The target is the Rho-binding antiterminator from Prolixibacteraceae, possibly a single domain of it.

Target sequence: MKLPYLPVDLDFSEQIKKTISGNKPITVHYFEKKNEVETVKGLARKIAARNNGEFIVFENGEKIRLDRIIVFDGKPGPAYDEYDSYALACLDCMGGMD

Starting minibinder sequence: SRFEELIQELLELAKDFPPEAQKIVRKFIREVRENPKNTEEVRKIFFKYLAELSPYLSTEESKAVLKLFFKIQKALKEEKKKQ

Backbone model:
């Protein structure tokens, strides 16, 4: 499903840039689809701008839109509250259905 | 209780983790059982242990731990509402 891109906080963008400069593997949890949580581990290369938002690009080619990040390298991302609210509303569905 | 069921699921998942990660899981369980006072305290515990576990886990293990941590967090909130 296509979701409108919501610009992320400048502090979060700077956090990503600092983490990329550290040049070490990280773990990112994100919404791949509307309600589908996915995970990537590895080296992040850059932030790429496109018509539909900004993306973190991993060495393996994985691209993750910044506003869909739930947890970035052990810290809350822009979508953390969305996932938290969804989990509260349907506790067993999110964990048990996957 | 649902909280305790989820703790047992976490312990079962952790059986295959390296010893360092198993210690981290036990510390997490101890801290969440100490009855955190509010949502912000629970979030701090949650992120502290996600970050500490991350280097020891595969991608699939990391995803499973994330899902269990969120379930545990919600189960703790639900039990407090019933009190």
């Amino acid at each position: 499903m296509k979701l409108p891109y919501l610009p992320v906080d400048l502090d979060f963008s700077e956090q990503i840039k600092k983490t990329i400069s550290g040049n070490k593997p990280i773990t990112v949890h994100y919404f791949e689809k509307k309600n589908e949580v996915e995970t990537v581990k590895g080296l992040a290369r850059k932030i790429a701008a496109r018509n539909n938002g900004e993306f973190i690009v991993f060495e393996n080619g994985e691209k993750i839109r910044l506003d869909r990040i739930i947890v970035f390298d052990g810290k809350p991302g822009p979508a953390y509250d969305e996932y938290d609210s969804y989990a509260l509303a349907c506790l067993d569905c999110m964990g048990g259905m996957d | 209780s649902r909280f305790e069921e989820l703790i047992q699921e976490l312990l079962e998942l952790a059986k295959d983790f390296p010893p360092e990660a198993q210690k981290i899981v036990r510390k997490f369980i101890r801290e969440v059982r100490e009855n955190p006072k509010n949502t912000e305290e629970v979030r701090k515990i949650f992120f502290k242990y996600l970050a500490e576990l991350s280097p020891y886990l595969s991608t699939e293990e990391s995803k499973a731990v994330l899902k269990l941590f969120f379930k545990i967090q919600k189960a703790l909130k639900e039990e407090k509402k019933k009190q």

All structures and changes in binding described here were computed by a model that scores predicted interfaces, and none was measured.

The first step, Thr59Asn, gave a binder inferior by the score to the starting design. Thr59, in the binder's fourth helix, had rested against the target's Thr39 and Lys41, but with asparagine the model found no reliable pose. Asparagine is more polar and lacks threonine's methyl group, so it probably suited this strand surface less well.

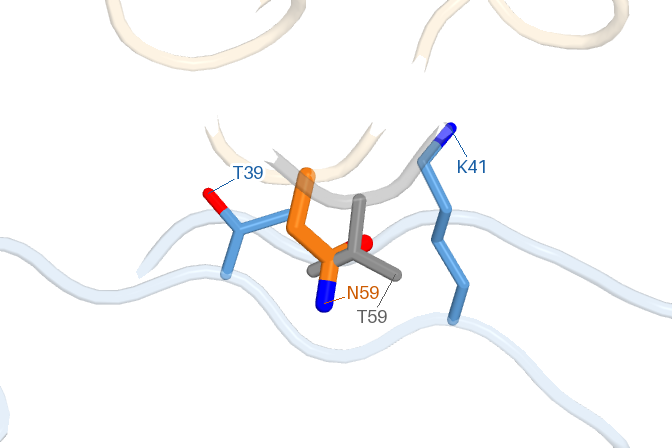
Thr59Asn beside the target's Thr39 and Lys41, with the old side chain gray, the new one orange and target residues blue. Throughout, dashed lines are the polar contacts of just the one model drawn; the text follows the consensus of the predictions, so the two can differ.

Ala51Val/Leu66Asp scored as far inferior. Ala51, in the binder's third helix, had only grazed the target's Gly74, while Leu66 in the fourth had packed against the target's His29. The variant could not be placed with confidence. Burying a charge where leucine had been is a plausible cause, though valine may also have caused crowding.

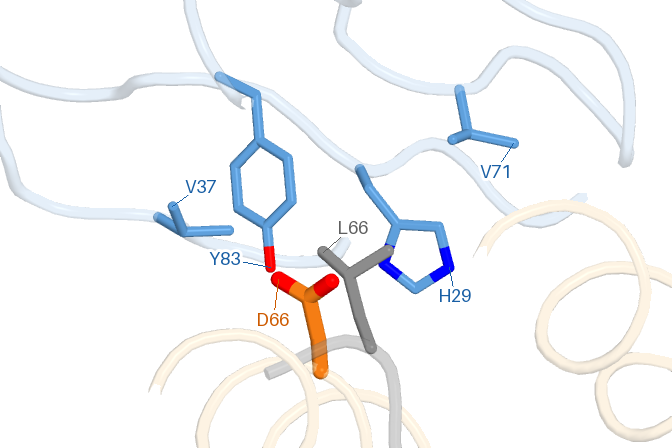
Leu66Asp with the target's His29, Val37, Val71 and Tyr83.

Next came Ala51Gly/Phe70Ile, inferior by the score. The ring of the binder's Phe70 had lain against the target's Tyr80, Tyr83 and Asp84, and this variant's pose was uncertain. Isoleucine offers less surface to tyrosines and glycine tends to loosen a helix, so either swap could have been responsible.

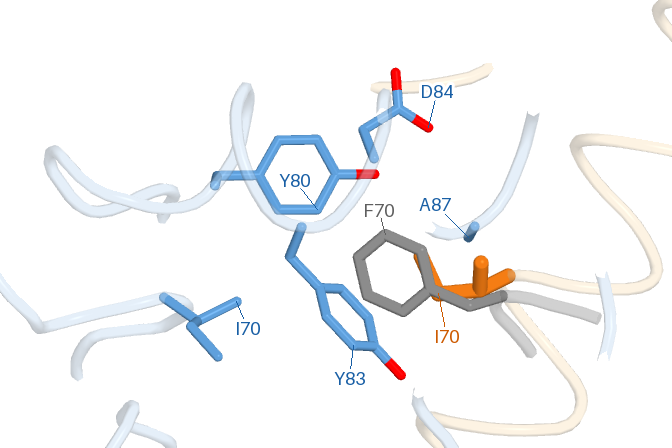
Phe70Ile near the target's Tyr80, Tyr83, Asp84 and Ala87.

With Lys48Ser/Ser54Asp, the design was superior by the score and became the current lead. Both positions lie in the third helix, and position 48 had no lasting target contact before or after. Ser54 had hydrogen-bonded to the target's Thr27. Asp54 instead packed on Thr27 and hydrogen-bonded to the target's His29, keeping the backbone hydrogen bond with its Lys41. The binder's Ser62 also gained a hydrogen bond to Lys41, although Phe47 and Thr59 lost some packing. A carboxylate is a good partner for histidine, which suggests Asp54 helped, but it was not tested alone.

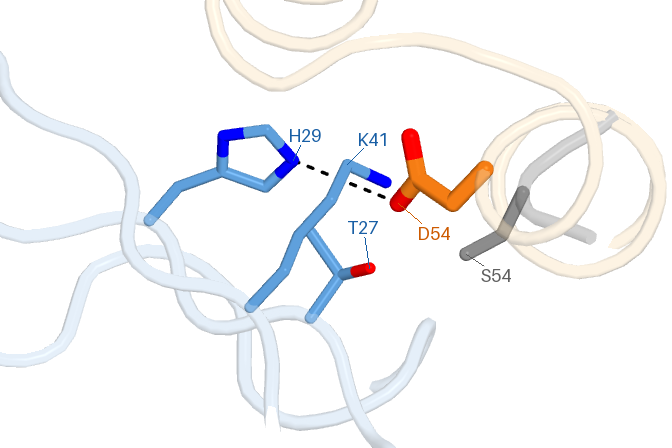
Ser54Asp among the target's Thr27, His29 and Lys41.

The score rated Asp54His/Lys63Asn far inferior to the current lead. His54 kept the same contacts as aspartate, though without the negative charge. In the fourth helix, Lys63 had packed on the target's Val37 and formed a salt bridge with its Glu38, whereas Asn63 packed on and hydrogen-bonded to the target's Thr39. Losing either charge may have been costly.

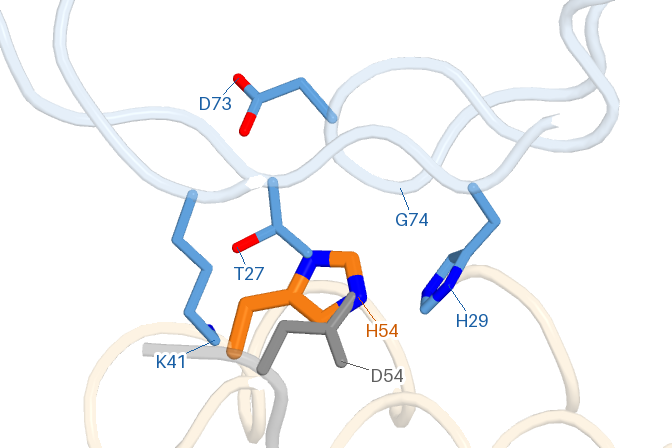
Asp54His with the target's Thr27, His29, Lys41, Asp73 and Gly74.

Thr59Pro/Gln73Leu proved inferior by the score. Proline shifted position 59's packing from the target's Thr39 to its Lys41. Further along that helix, Gln73 had hydrogen-bonded to the target's Tyr80, a bond leucine's side chain cannot make, and Leu73 only brushed the target's Asp84. The binder's Lys71 also lost contact with the target's Leu91. These losses may together explain the decline.

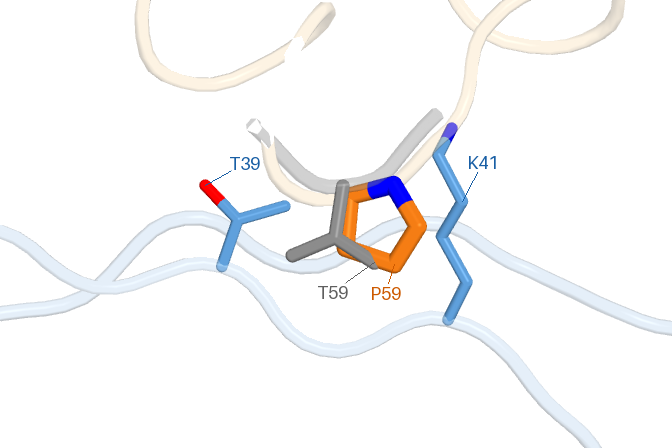
Thr59Pro next to the target's Thr39 and Lys41.

The step to Ala51Leu/Asp54His was far inferior by the score. No dependable pose remained to show whether position 54 still reached the target's Thr27, His29 and Lys41. Leucine may have been too large beside the target's Gly74. His54 had now appeared in two poorly scoring variants, though each carried another swap.

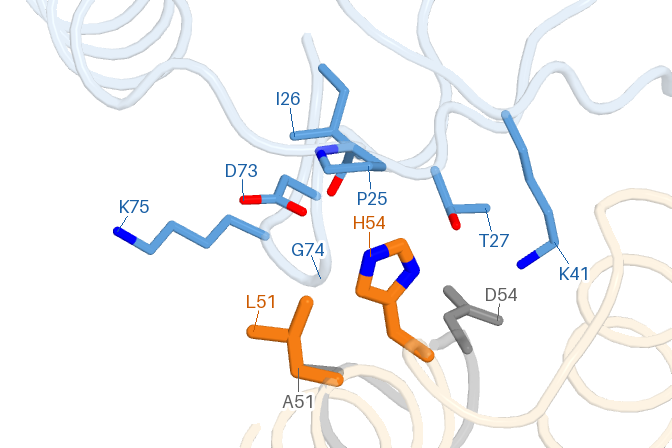
Asp54His and Ala51Leu laid onto the earlier design's pose, near the target's Thr27, Lys41, Asp73 and Gly74.

For Leu57Tyr/Lys63Tyr, the outcome was a far inferior score. Leu57, in the loop between the binder's third and fourth helices, had made a backbone hydrogen bond with the target's Lys41. The model could not settle on a complex for the variant. Tyrosine at 63 cannot form lysine's salt bridge with the target's Glu38, and either ring may have been hard to accommodate.

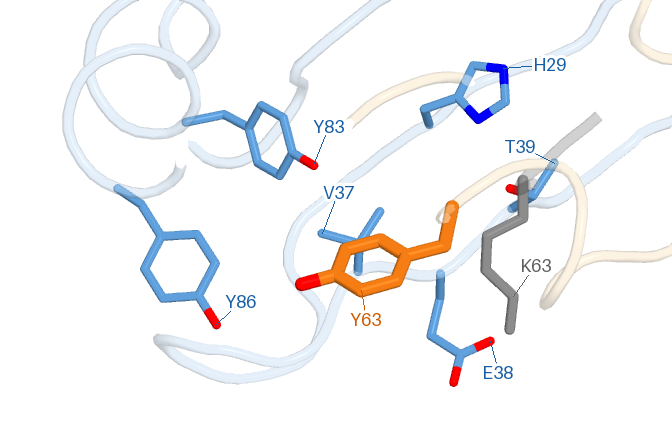
Lys63Tyr near the target's His29, Val37, Glu38 and Thr39.

Phe47Tyr/Leu66Tyr came out far inferior by the score. Phe47, in the third helix, had nestled among the target's Val71, Lys75, Pro76 and Tyr80, and Leu66 had touched its His29 and Tyr83. The variant's placement was unreliable. Each swap added a hydroxyl to a packed site, and position 66 also grew considerably, so crowding or an unpaired polar group could explain the result.

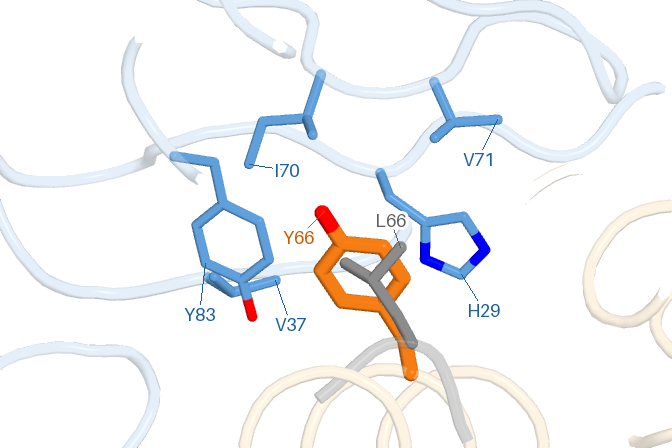
Leu66Tyr with the target's His29, Val37, Ile70, Val71 and Tyr83.

By the score, Thr59Leu/Ser62Tyr was far inferior to the current lead. Thr59 had packed on the target's Thr39, and Ser62, a helical turn away, had hydrogen-bonded to its Lys41. No convincing pose emerged after the swaps. The larger side chains may have held the helix away from the target's strand.

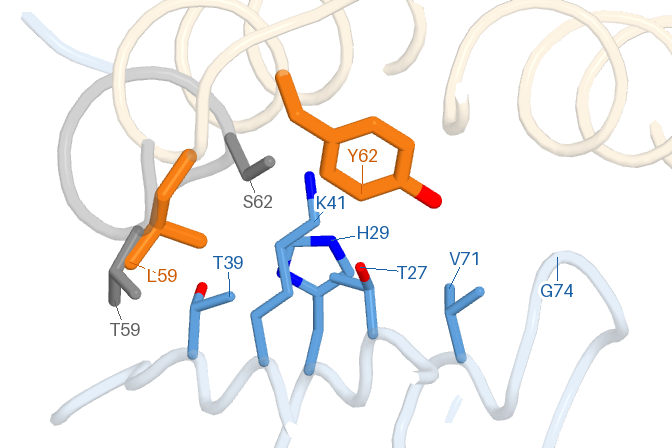
Ser62Tyr and Thr59Leu near the target's Thr27, His29, Thr39 and Lys41.

Glu40Arg left the score essentially unchanged and was not kept. Neither side chain at this third-helix position made a persistent contact with the target, which probably explains why reversing the charge mattered so little.

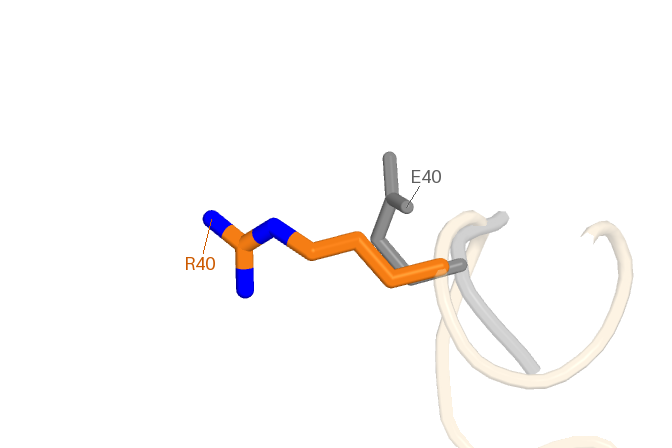
Glu40Arg, with no target residue close enough to be drawn.

Lys74His was superior by the score and was carried into the current lead. From the fourth helix, Lys74 had hydrogen-bonded to the backbone of the target's Ala87 and Leu88 and packed on both, as well as on its Leu91. His74 kept the packing on Ala87 and Leu88 and hydrogen-bonded to both the side chain and backbone of the target's Asp84. The binder's Phe47 also regained contact with the target's Gly74. The gain belonged to this lone swap, probably because a compact ring can pack and hydrogen-bond at once against a partly acidic, partly nonpolar helix.

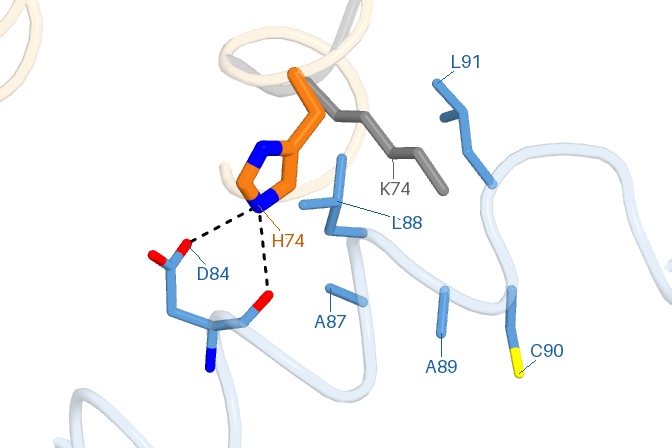
Lys74His against the target's Asp84, Ala87, Leu88 and Leu91.

Arg2Ala/Phe47Glu scored about level with the current lead and was set aside. Position 2, in the first helix, was only in faint contact with the target either way. Of Phe47's broad packing on the target's Val71, Gly74, Lys75, Pro76 and Tyr80, glutamate retained only Pro76. The binder's Thr59 and Leu66 picked up packing on the target's Lys41 and Tyr83, respectively, but the contacts do not clearly explain why losing the ring cost so little.

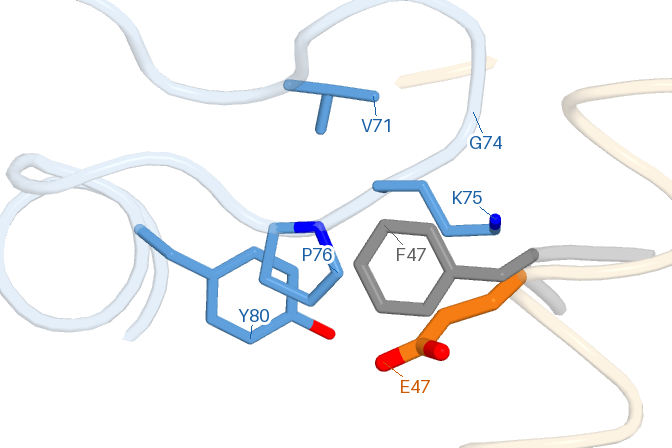
Phe47Glu with the target's Val71, Gly74, Lys75, Pro76 and Tyr80.

Glu9Arg/Leu66Pro yielded a design far inferior by the score. Glu9, in the first helix, had no stable target contact, whereas Leu66 had packed on the target's His29. The model could not dock the variant reliably. Proline is the likelier cause, since in mid-helix it removes a backbone hydrogen bond and tends to introduce a kink.

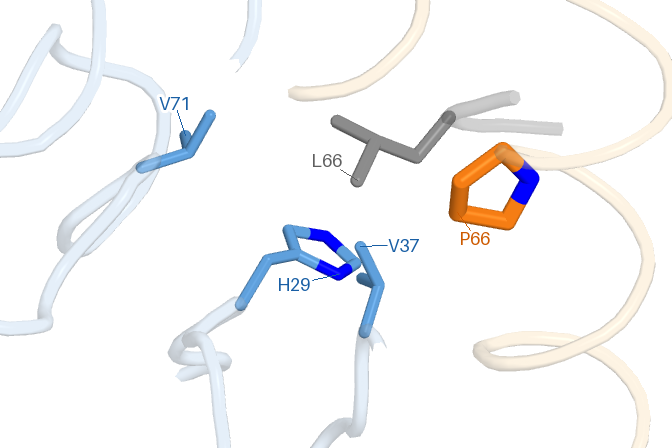
Leu66Pro near the target's His29, Val37 and Val71.

The score placed Leu57Asp/His74Val as far inferior. Asp57 kept its backbone hydrogen bond with the target's Lys41 and added a salt bridge to it. Val74 packed on the target's Leu88 and Leu91 but lost histidine's hydrogen bonds to its Asp84. Meanwhile, the binder's Asp54 gained a hydrogen bond to the target's Thr27 but came near the like charge of its Asp73. The lost bonds and this repulsion may have outweighed the new contacts.

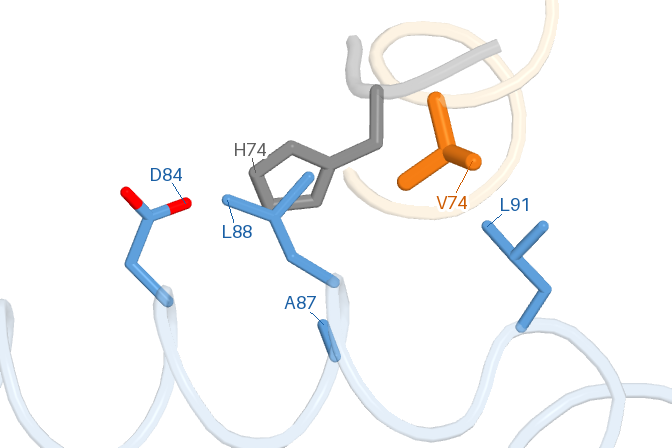
His74Val with the target's Asp84, Ala87, Leu88 and Leu91.

Thr59Val/Glu78Lys was superior by the score, and both swaps joined the current lead. Valine, shaped like threonine but nonpolar, kept the packing on the target's Thr39 and extended it to Lys41. Near the end of the fourth helix, Glu78 had sat close to the target's Asp92, another negative charge. Lys78 formed a salt bridge with it and packed on the target's Leu91. Turning repulsion into attraction plausibly helped, but neither swap was tested alone.

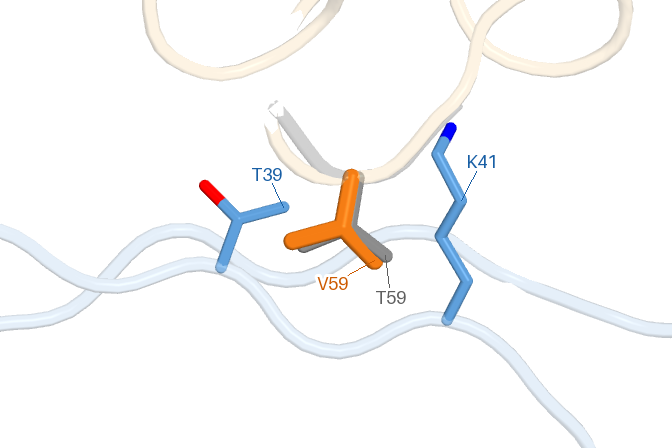
Thr59Val against the target's Thr39 and Lys41.

The best design overall carried Lys48Ser/Ser54Asp/Thr59Val/Lys74His/Glu78Lys. It was far superior to the start by the score, and its interface was predicted with confidence.

Final sequence: SRFEELIQELLELAKDFPPEAQKIVRKFIREVRENPKNTEEVRKIFFSYLAELDPYLSVEESKAVLKLFFKIQHALKKEKKKQ

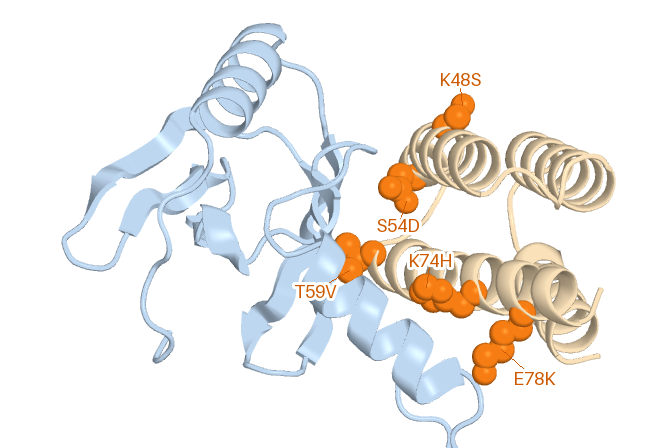
The whole final complex, with the target pale blue, the binder pale orange and side chains that differ from the start as orange spheres.

Against this target, the predictions favor a binder whose third and fourth helices span both the target's strands and its helical surface. On the strand side, they favor aspartate at binder position 54 for the target's His29, compact valine at 59 and serine at 62 by its Lys41, lysine at 63 for its Glu38, and leucine at 66 against His29. On the helical side, they favor phenylalanine at 70 against the target's Tyr80 and Tyr83, histidine at 74 for its Asp84, and lysine at 78 for its Asp92. The binder's Phe47 packed broadly but appeared replaceable.

The predictions argue against asparagine at 59. With less certainty, because those swaps came in pairs, they also discourage bulk at 51 and 62, a charge, large ring or proline at 66, removal of the charges at 54 and 63, a purely nonpolar residue at 74, and acidic side chains facing the target's own.